# A nanobody against a DUF4180 protein from Hyphomonadaceae

The binder covers a mostly helical surface of a DUF4180 domain-containing protein from Hyphomonadaceae. Two stretches of the target form this patch, mixing aromatic and aliphatic side chains with charged ones. Every structure and outcome here is a computed prediction, not an experimental measurement.

Target sequence, possibly one domain of the full protein: MKIEQISGIRVAFVDTNGPPLKQEADALTLLGDMYGSEADWITIPAERLHPDMLDLSTRQFGLFLQKFMNYHARVAILGDTRAMAASSKPMADFIRESNRGQHVLFMPDRAALSARLAGA

Starting nanobody: QVQLVESGGGLVQAGGSLRLSCGASGTDKFFLDMGWYRQASGKQRELVASISFFEETEYADSVKGRFTISRDNAKNTVYLQMNSLKPEDTAVYYCKAYGADDDSTEDYWGQGTQVTVSS

Computed backbone of the complex, before any changes:
Amino acid sequence: MKIEQISGIRVAFVDTNGPPLKQEADALTLLGDMYGSEADWITIPAERLHPDMLDLSTRQFGLFLQKFMNYHARVAILGDTRAMAASSKPMADFIRESNRGQHVLFMPDRAALSARLAGA
Amino acid sequence: QVQLVESGGGLVQAGGSLRLSCGASGTDKFFLDMGWYRQASGKQRELVASISFFEETEYADSVKGRFTISRDNAKNTVYLQMNSLKPEDTAVYYCKAYGADDDSTEDYWGQGTQVTVSS
Repeated sequence: MKIEQISGIRVAFVDTNGPPLKQEADALTLLGDMYGSEADWITIPAERLHPDMLDLSTRQFGLFLQKFMNYHARVAILGDTRAMAASSKPMADFIRESNRGQHVLFMPDRAALSARLAGA
Repeated sequence: QVQLVESGGGLVQAGGSLRLSCGASGTDKFFLDMGWYRQASGKQRELVASISFFEETEYADSVKGRFTISRDNAKNTVYLQMNSLKPEDTAVYYCKAYGADDDSTEDYWGQGTQVTVSS
């Protein structure tokens, strides 16, 4: 994972290559990898999410995201988030609610995240 | 079947406090928004407080500064801490949750718990 600054904010970028993320406990692995980096944000490529994470009714994705909030890390899911929203009504509602705040963002790419973090 | 179960209601003196709890029994469902509504005798049901999965809150003006909503996402539970209670807070308090179910969402309601504030 690489640490970079965006608009003065330290951001950890999770690699596109790696094992699928599919359960709550996978958040602890990523939090461990970013420990000591002082990053305020972590970005996770949407393609790293196992398809089972898109079924919110299992609670695994919600609890996965909750782990980052408990450790005061903010999350950006980067990728084809329109496809994620189209996959089910609960996911569409979750993405819409999430993007109203600043704790978890669903963005198409790094440029969109950068614009959001700059306040534009 | 999802069943929302409220607890913590009762009789309390004005100026007192109560803590309401609400959780789902029988299943482990994902809830987006959770909240509390109340209905006093002869009145319409009104929002008291709501909280998103991301812990963003909304309060009725009449309870701001006195009531605090919180949630525990791991336990699928929502709480309402009610301080500085007034007789006008007397009502049946209903838990509400907006939950995911396969490809759809539904509102779930509890059966209500009575809160009575005596002067």

Residues are numbered sequentially along each chain, not by an antibody scheme. At the start, the binder's CDR1 lies against target Leu56, Arg59, Gly62, Asp93 and Phe94. CDR2 covers the region around target Met69, Phe94 and Glu97, CDR3 meets Pro90 and Asp93, and the framework touches Arg59 and Gln66. Each step makes one or more swaps in the running best and is compared with it.

## Step 1: F54S

With F54S in CDR2, predicted binding is greatly reduced. Binder Phe54 rests against target Met69, Phe94, Glu97, Ser98 and Val104, whereas the serine variant cannot be placed reliably on the target. A small polar side chain probably leaves this largely hydrophobic patch uncovered. Phe54 stays.

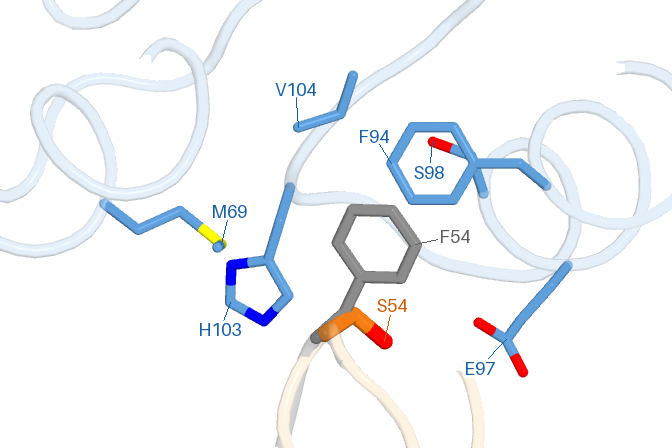
F54S laid onto the earlier design's pose, with the old side chain in gray, the new one in orange, and target residues including Met69, Phe94 and Val104 in blue. Here and below, any dashes link polar atoms that lie close in one sampled model; the text goes by what most predictions agree on, which may be fewer bonds.

## Step 2: K29W

K29W, in CDR1, sharply reduces predicted binding. Binder Lys29 only grazes target Arg59, yet tryptophan leaves the binding pose uncertain. So faint a contact does not explain the loss, though the bulky ring might disturb the loop. The swap is dropped.

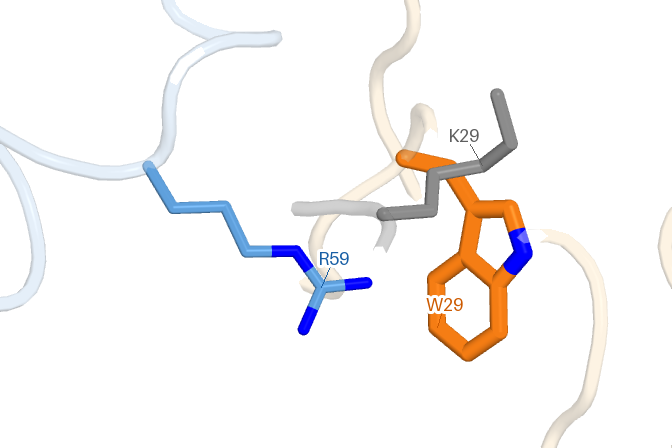
K29W beside target Arg59.

## Step 3: D102Y

Predicted binding is improved by D102Y in CDR3. Binder Asp102 hardly reaches target Ser57 and Pro90, while the longer tyrosine settles against Asp55. That added reach seems to outweigh the packing lost between framework Asn73 and target Gln66, and between framework Asn76 and target Arg59. This variant becomes the running best.

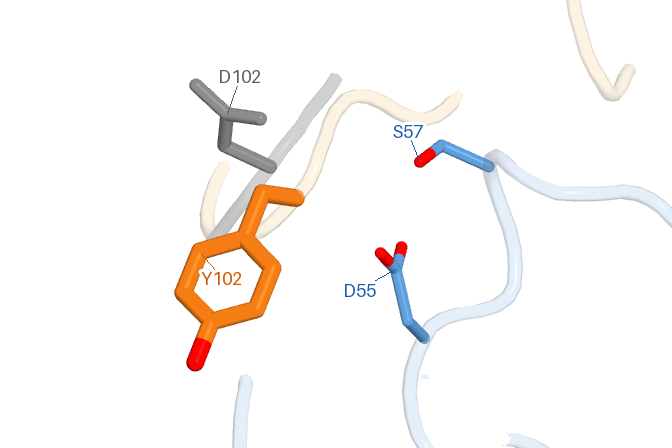
D102Y with target Asp55 and Ser57.

## Step 4: F53Y and Y102E

Together, F53Y and Y102E improve predicted binding. Binder Tyr53 keeps the phenylalanine's contacts with target Gly62 and Phe94 and adds hydrogen bonds to the backbone of Gly62 and Leu63. Its own backbone also bonds to target Glu97. Binder Glu102 still lies against target Asp55, despite their shared negative charge.

Elsewhere, the framework packing lost in step 3 returns, and binder Phe30 loses target Gly62. The tyrosine hydroxyl is a plausible source of the gain, but the pairing prevents crediting either swap alone. Both carry forward.

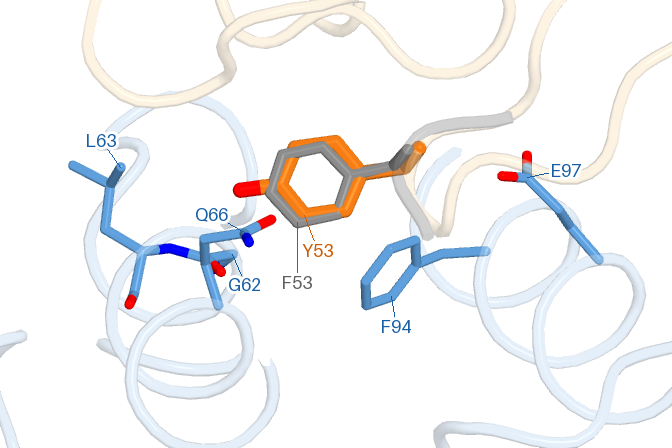
F53Y with target Gly62, Leu63, Gln66, Phe94 and Glu97.

## Step 5: S52F

S52F in CDR2 gives improved predicted binding. Binder Ser52 touches only target Glu97, while phenylalanine spreads across Phe94, Glu97 and Ser98. Binder Phe54 gives up target Ser98, and framework Asn73 again stops packing against target Gln66. The broad ring probably more than compensates by burying more of the helix around Phe94. Phe52 joins the running best.

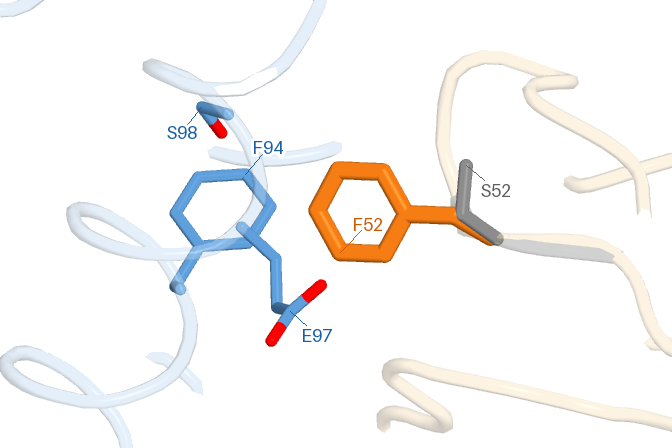
S52F with target Phe94, Glu97 and Ser98.

## Step 6: Y98F

Predicted binding is heavily reduced by Y98F in CDR3. Binder Tyr98 leans on target Asp93 and hydrogen-bonds to it, but phenylalanine holds no consistent contact with the target. A new contact between binder Glu55 and target Met69 does not make up for this. Only the hydroxyl is removed, so its bond to the carboxylate likely holds the ring in place. Tyr98 is retained.

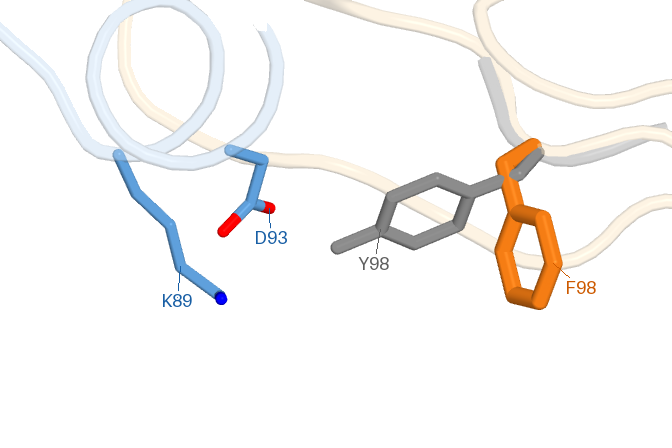
Y98F with target Lys89 and Asp93.

## Step 7: E102K

E102K leaves predicted binding essentially unchanged. Binder Lys102 sits against target Asp55 as the glutamate does, removing the like-charge pairing without forming a salt bridge, and binder Phe54 regains target Ser98. Since tyrosine, glutamate and lysine all make the contact that aspartate misses, length appears to matter more than charge here. The running best keeps Glu102.

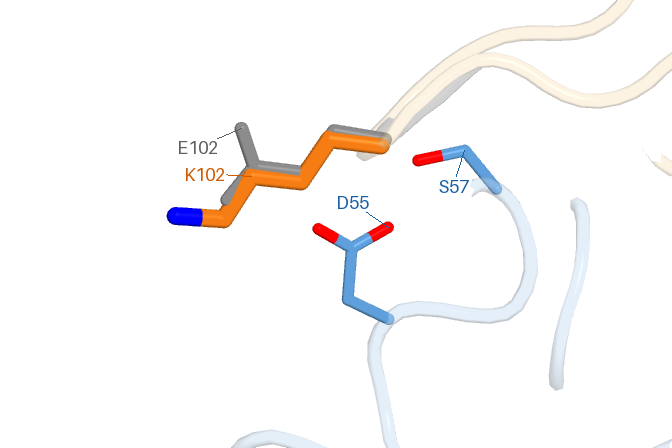
E102K with target Asp55 and Ser57.

## Step 8: F52H

With F52H, predicted binding is reduced. Histidine keeps target Glu97 but lets go of Phe94 and Ser98, and binder Phe54 loses a contact it has with target His103 in the running best. The smaller, more polar ring seems to cover this helix less well. Phe52 remains.

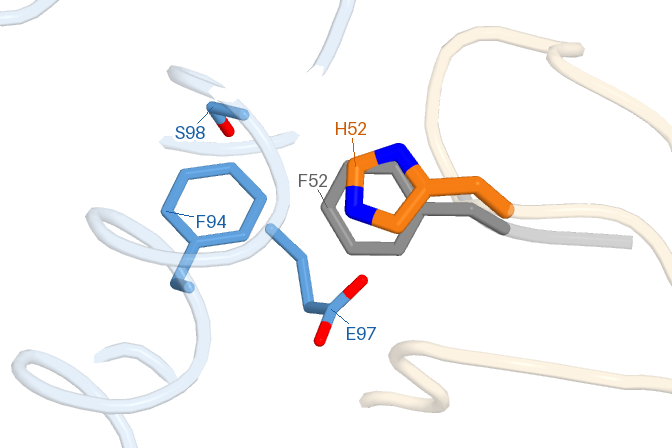
F52H with target Phe94, Glu97 and Ser98.

## Step 9: E56H

The CDR2 swap E56H reduces predicted binding. Binder Glu56 rests on Gly101 in a target loop, whereas histidine merely brushes Glu97 and Arg100. Binder Phe54 also loses target His103, suggesting that Glu56 helps seat this edge of CDR2. The glutamate is kept.

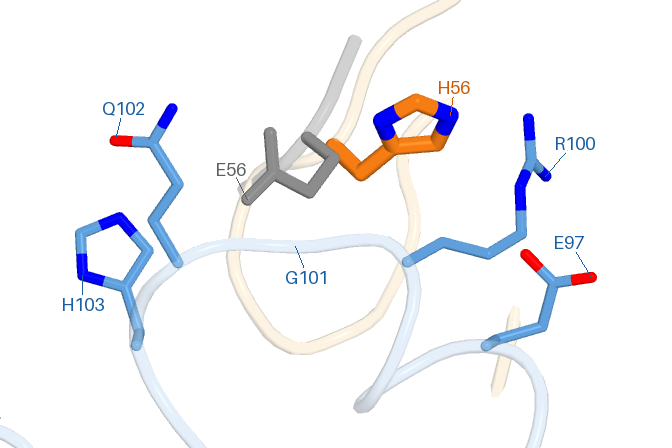
E56H with target Glu97, Arg100, Gly101, Gln102 and His103.

## Step 10: Y53S

Y53S reduces predicted binding by a wide margin. Binder Tyr53 contacts target Gly62 and Phe94 and bonds to the backbone of Gly62 and Leu63, while the serine variant has no dependable pose. Serine also carries a hydroxyl, but it is presumably too short to reach that backbone or fill the ring's space. Tyr53 stays.

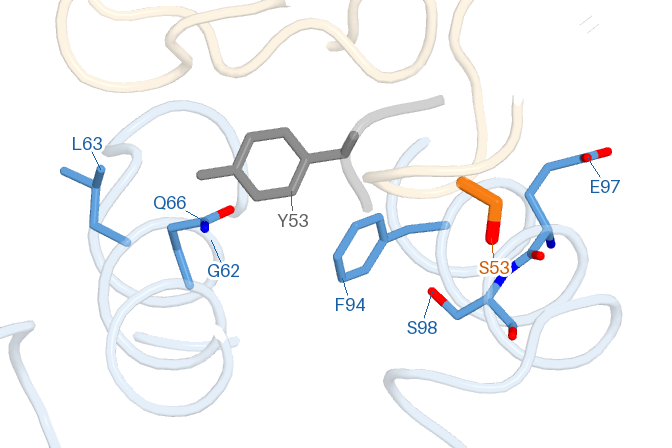
Y53S laid onto the earlier design's pose, with target residues including Gly62, Leu63 and Phe94.

## Step 11: Y53L and Y98K

When Y53L and Y98K are combined, predicted binding is severely reduced. No trustworthy pose emerges to replace the contacts of binder Tyr53 with target Gly62, Leu63 and Phe94, or of binder Tyr98 with target Asp93. Leucine lacks both ring and hydroxyl, and lysine, though it could in principle pair with Asp93, is much more flexible than tyrosine. Either swap or both may be responsible, and neither is kept.

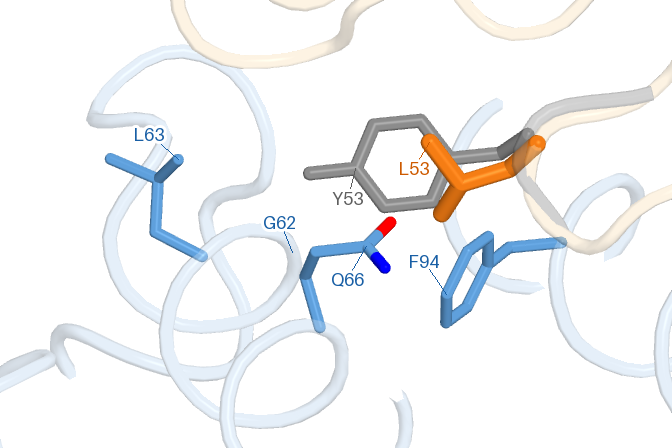
Y53L with target Gly62, Leu63, Gln66 and Phe94.

## Step 12: L32R

L32R in CDR1 leaves predicted binding much reduced. Binder Leu32 nestles against target Asp93 and Phe94. Arginine forms a salt bridge with Asp93 and touches Glu97, but abandons Phe94 and brings its positive charge near target Arg96.

Packing also disappears between binder Phe30 and target Arg59, binder Phe54 and target His103, and binder Tyr98 and target Asp93. The salt bridge apparently cannot repay the repulsion and this wider loosening, so Leu32 remains.

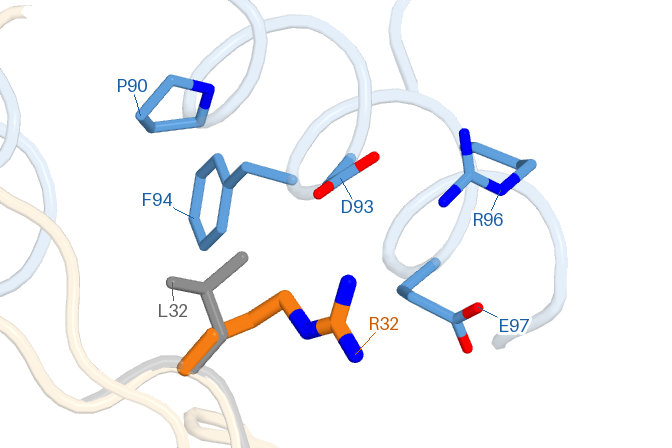
L32R with target Pro90, Asp93, Phe94, Arg96 and Glu97.

## Step 13: S104F

Predicted binding is reduced with S104F in CDR3. Serine and phenylalanine alike only skim target Pro90, so the ring adds no real contact. Meanwhile binder Tyr98 stops packing against target Asp93, perhaps because the extra bulk shifts the loop. The swap is set aside.

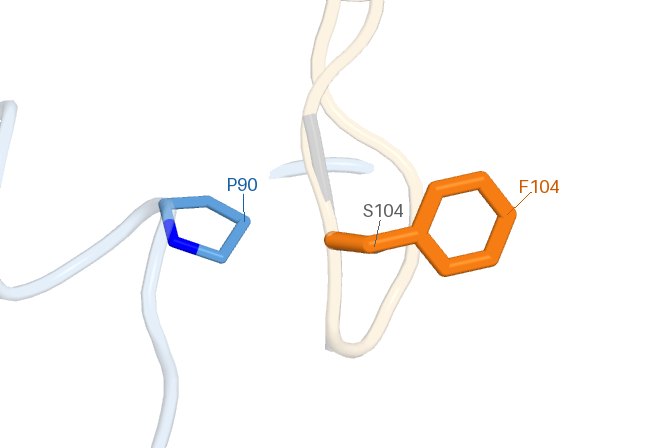
S104F beside target Pro90.

## Step 14: F54Y

F54Y brings a large reduction in predicted binding. In the running best, binder Phe54 sits among target Leu65, Met69, Phe94, His103 and Val104, and with tyrosine the complex has no reliable arrangement. The hydroxyl may crowd this pocket or lack a polar partner there. Taken with the serine result, this suggests a site selective for both size and hydrophobicity. Phe54 is retained.

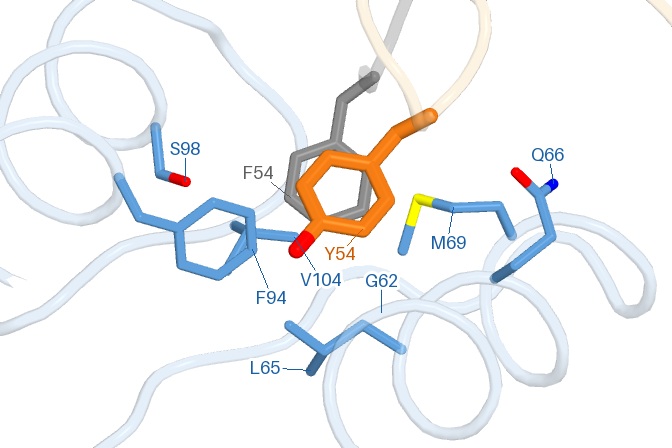
F54Y with target residues including Leu65, Met69, Phe94 and Val104.

## Step 15: D103E and T105S

The CDR3 pair D103E and T105S reduces predicted binding. At binder position 103, either acid only grazes the target around Ser88, Lys89 and Pro90. Binder Thr105 rests on target Lys89 and Pro90, while serine makes only glancing contact with these and Asp93. The missing methyl group could explain the loss, but the swaps are not tested apart. Neither carries forward.

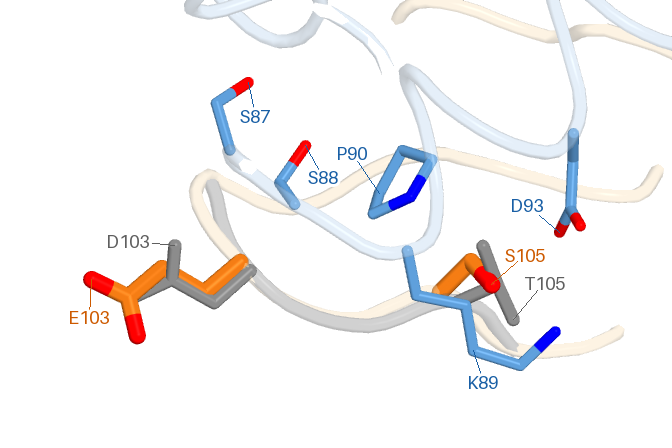
D103E and T105S with target Ser87, Ser88, Lys89, Pro90 and Asp93.

## Step 16: F52I

With F52I, predicted binding is strongly reduced. Isoleucine holds target Glu97 but misses Phe94 and Ser98, and binder Phe54 loses target His103. Serine and histidine also reach only Glu97, so the position seems to need a large, flat, nonpolar ring rather than hydrophobicity alone. The contacts do not explain why isoleucine costs more than histidine. Phe52 stays.

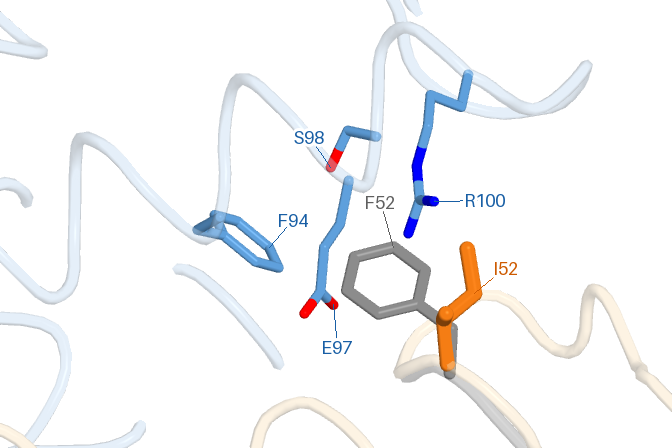
F52I with target Phe94, Glu97, Ser98 and Arg100.

## The final design

The best design overall comes from step 5 and differs from the start by S52F, F53Y and D102E. Its predicted binding is greatly improved over the starting nanobody, and its interface is modelled with confidence.

Final sequence: QVQLVESGGGLVQAGGSLRLSCGASGTDKFFLDMGWYRQASGKQRELVASIFYFEETEYADSVKGRFTISRDNAKNTVYLQMNSLKPEDTAVYYCKAYGADEDSTEDYWGQGTQVTVSS

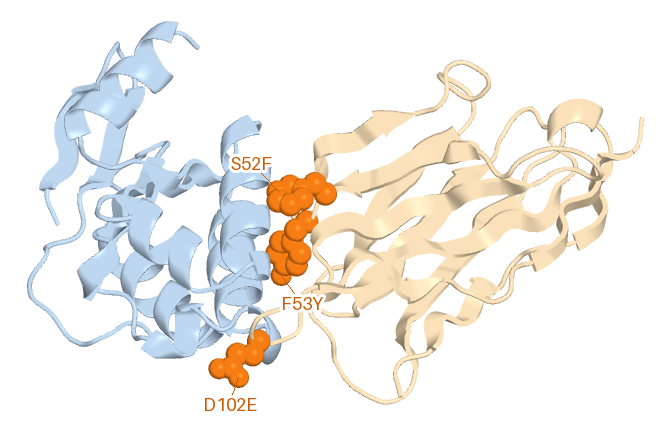
The whole final complex, with the target in pale blue, the binder in pale orange, and side chains that differ from the start as orange spheres.

## What this target wants from a binder

The predictions favor a cluster of nonpolar side chains around target Phe94, supplied by binder Phe30, Leu32, Phe52, Tyr53 and Phe54. Position 52 does best with phenylalanine spanning target Phe94, Glu97 and Ser98. Position 53 suits an aromatic ring, with tyrosine also bonding to the target backbone at Gly62 and Leu63. Position 54 favors phenylalanine, without a hydroxyl, in the pocket by target Leu65, Met69 and Val104.

Around this core, the predictions favor the hydrogen bond from binder Tyr98 to target Asp93, binder Glu56 against target Gly101, and probably binder Thr105 against target Lys89 and Pro90. Binder position 102 seems to need enough length to reach target Asp55, with either charge tolerated. The salt bridge from binder Asp28 to target Arg59 and the framework hydrogen bonds from Asn73 and Ala74 are present at both start and finish, though no swap tests them.

The predictions disfavor shrinking the CDR2 rings, removing the hydroxyl of binder Tyr98, and replacing binder Leu32 with arginine near target Arg96. They also argue against large aromatics at binder positions 29 and 104, where a side chain that scarcely meets the target is not necessarily free to change.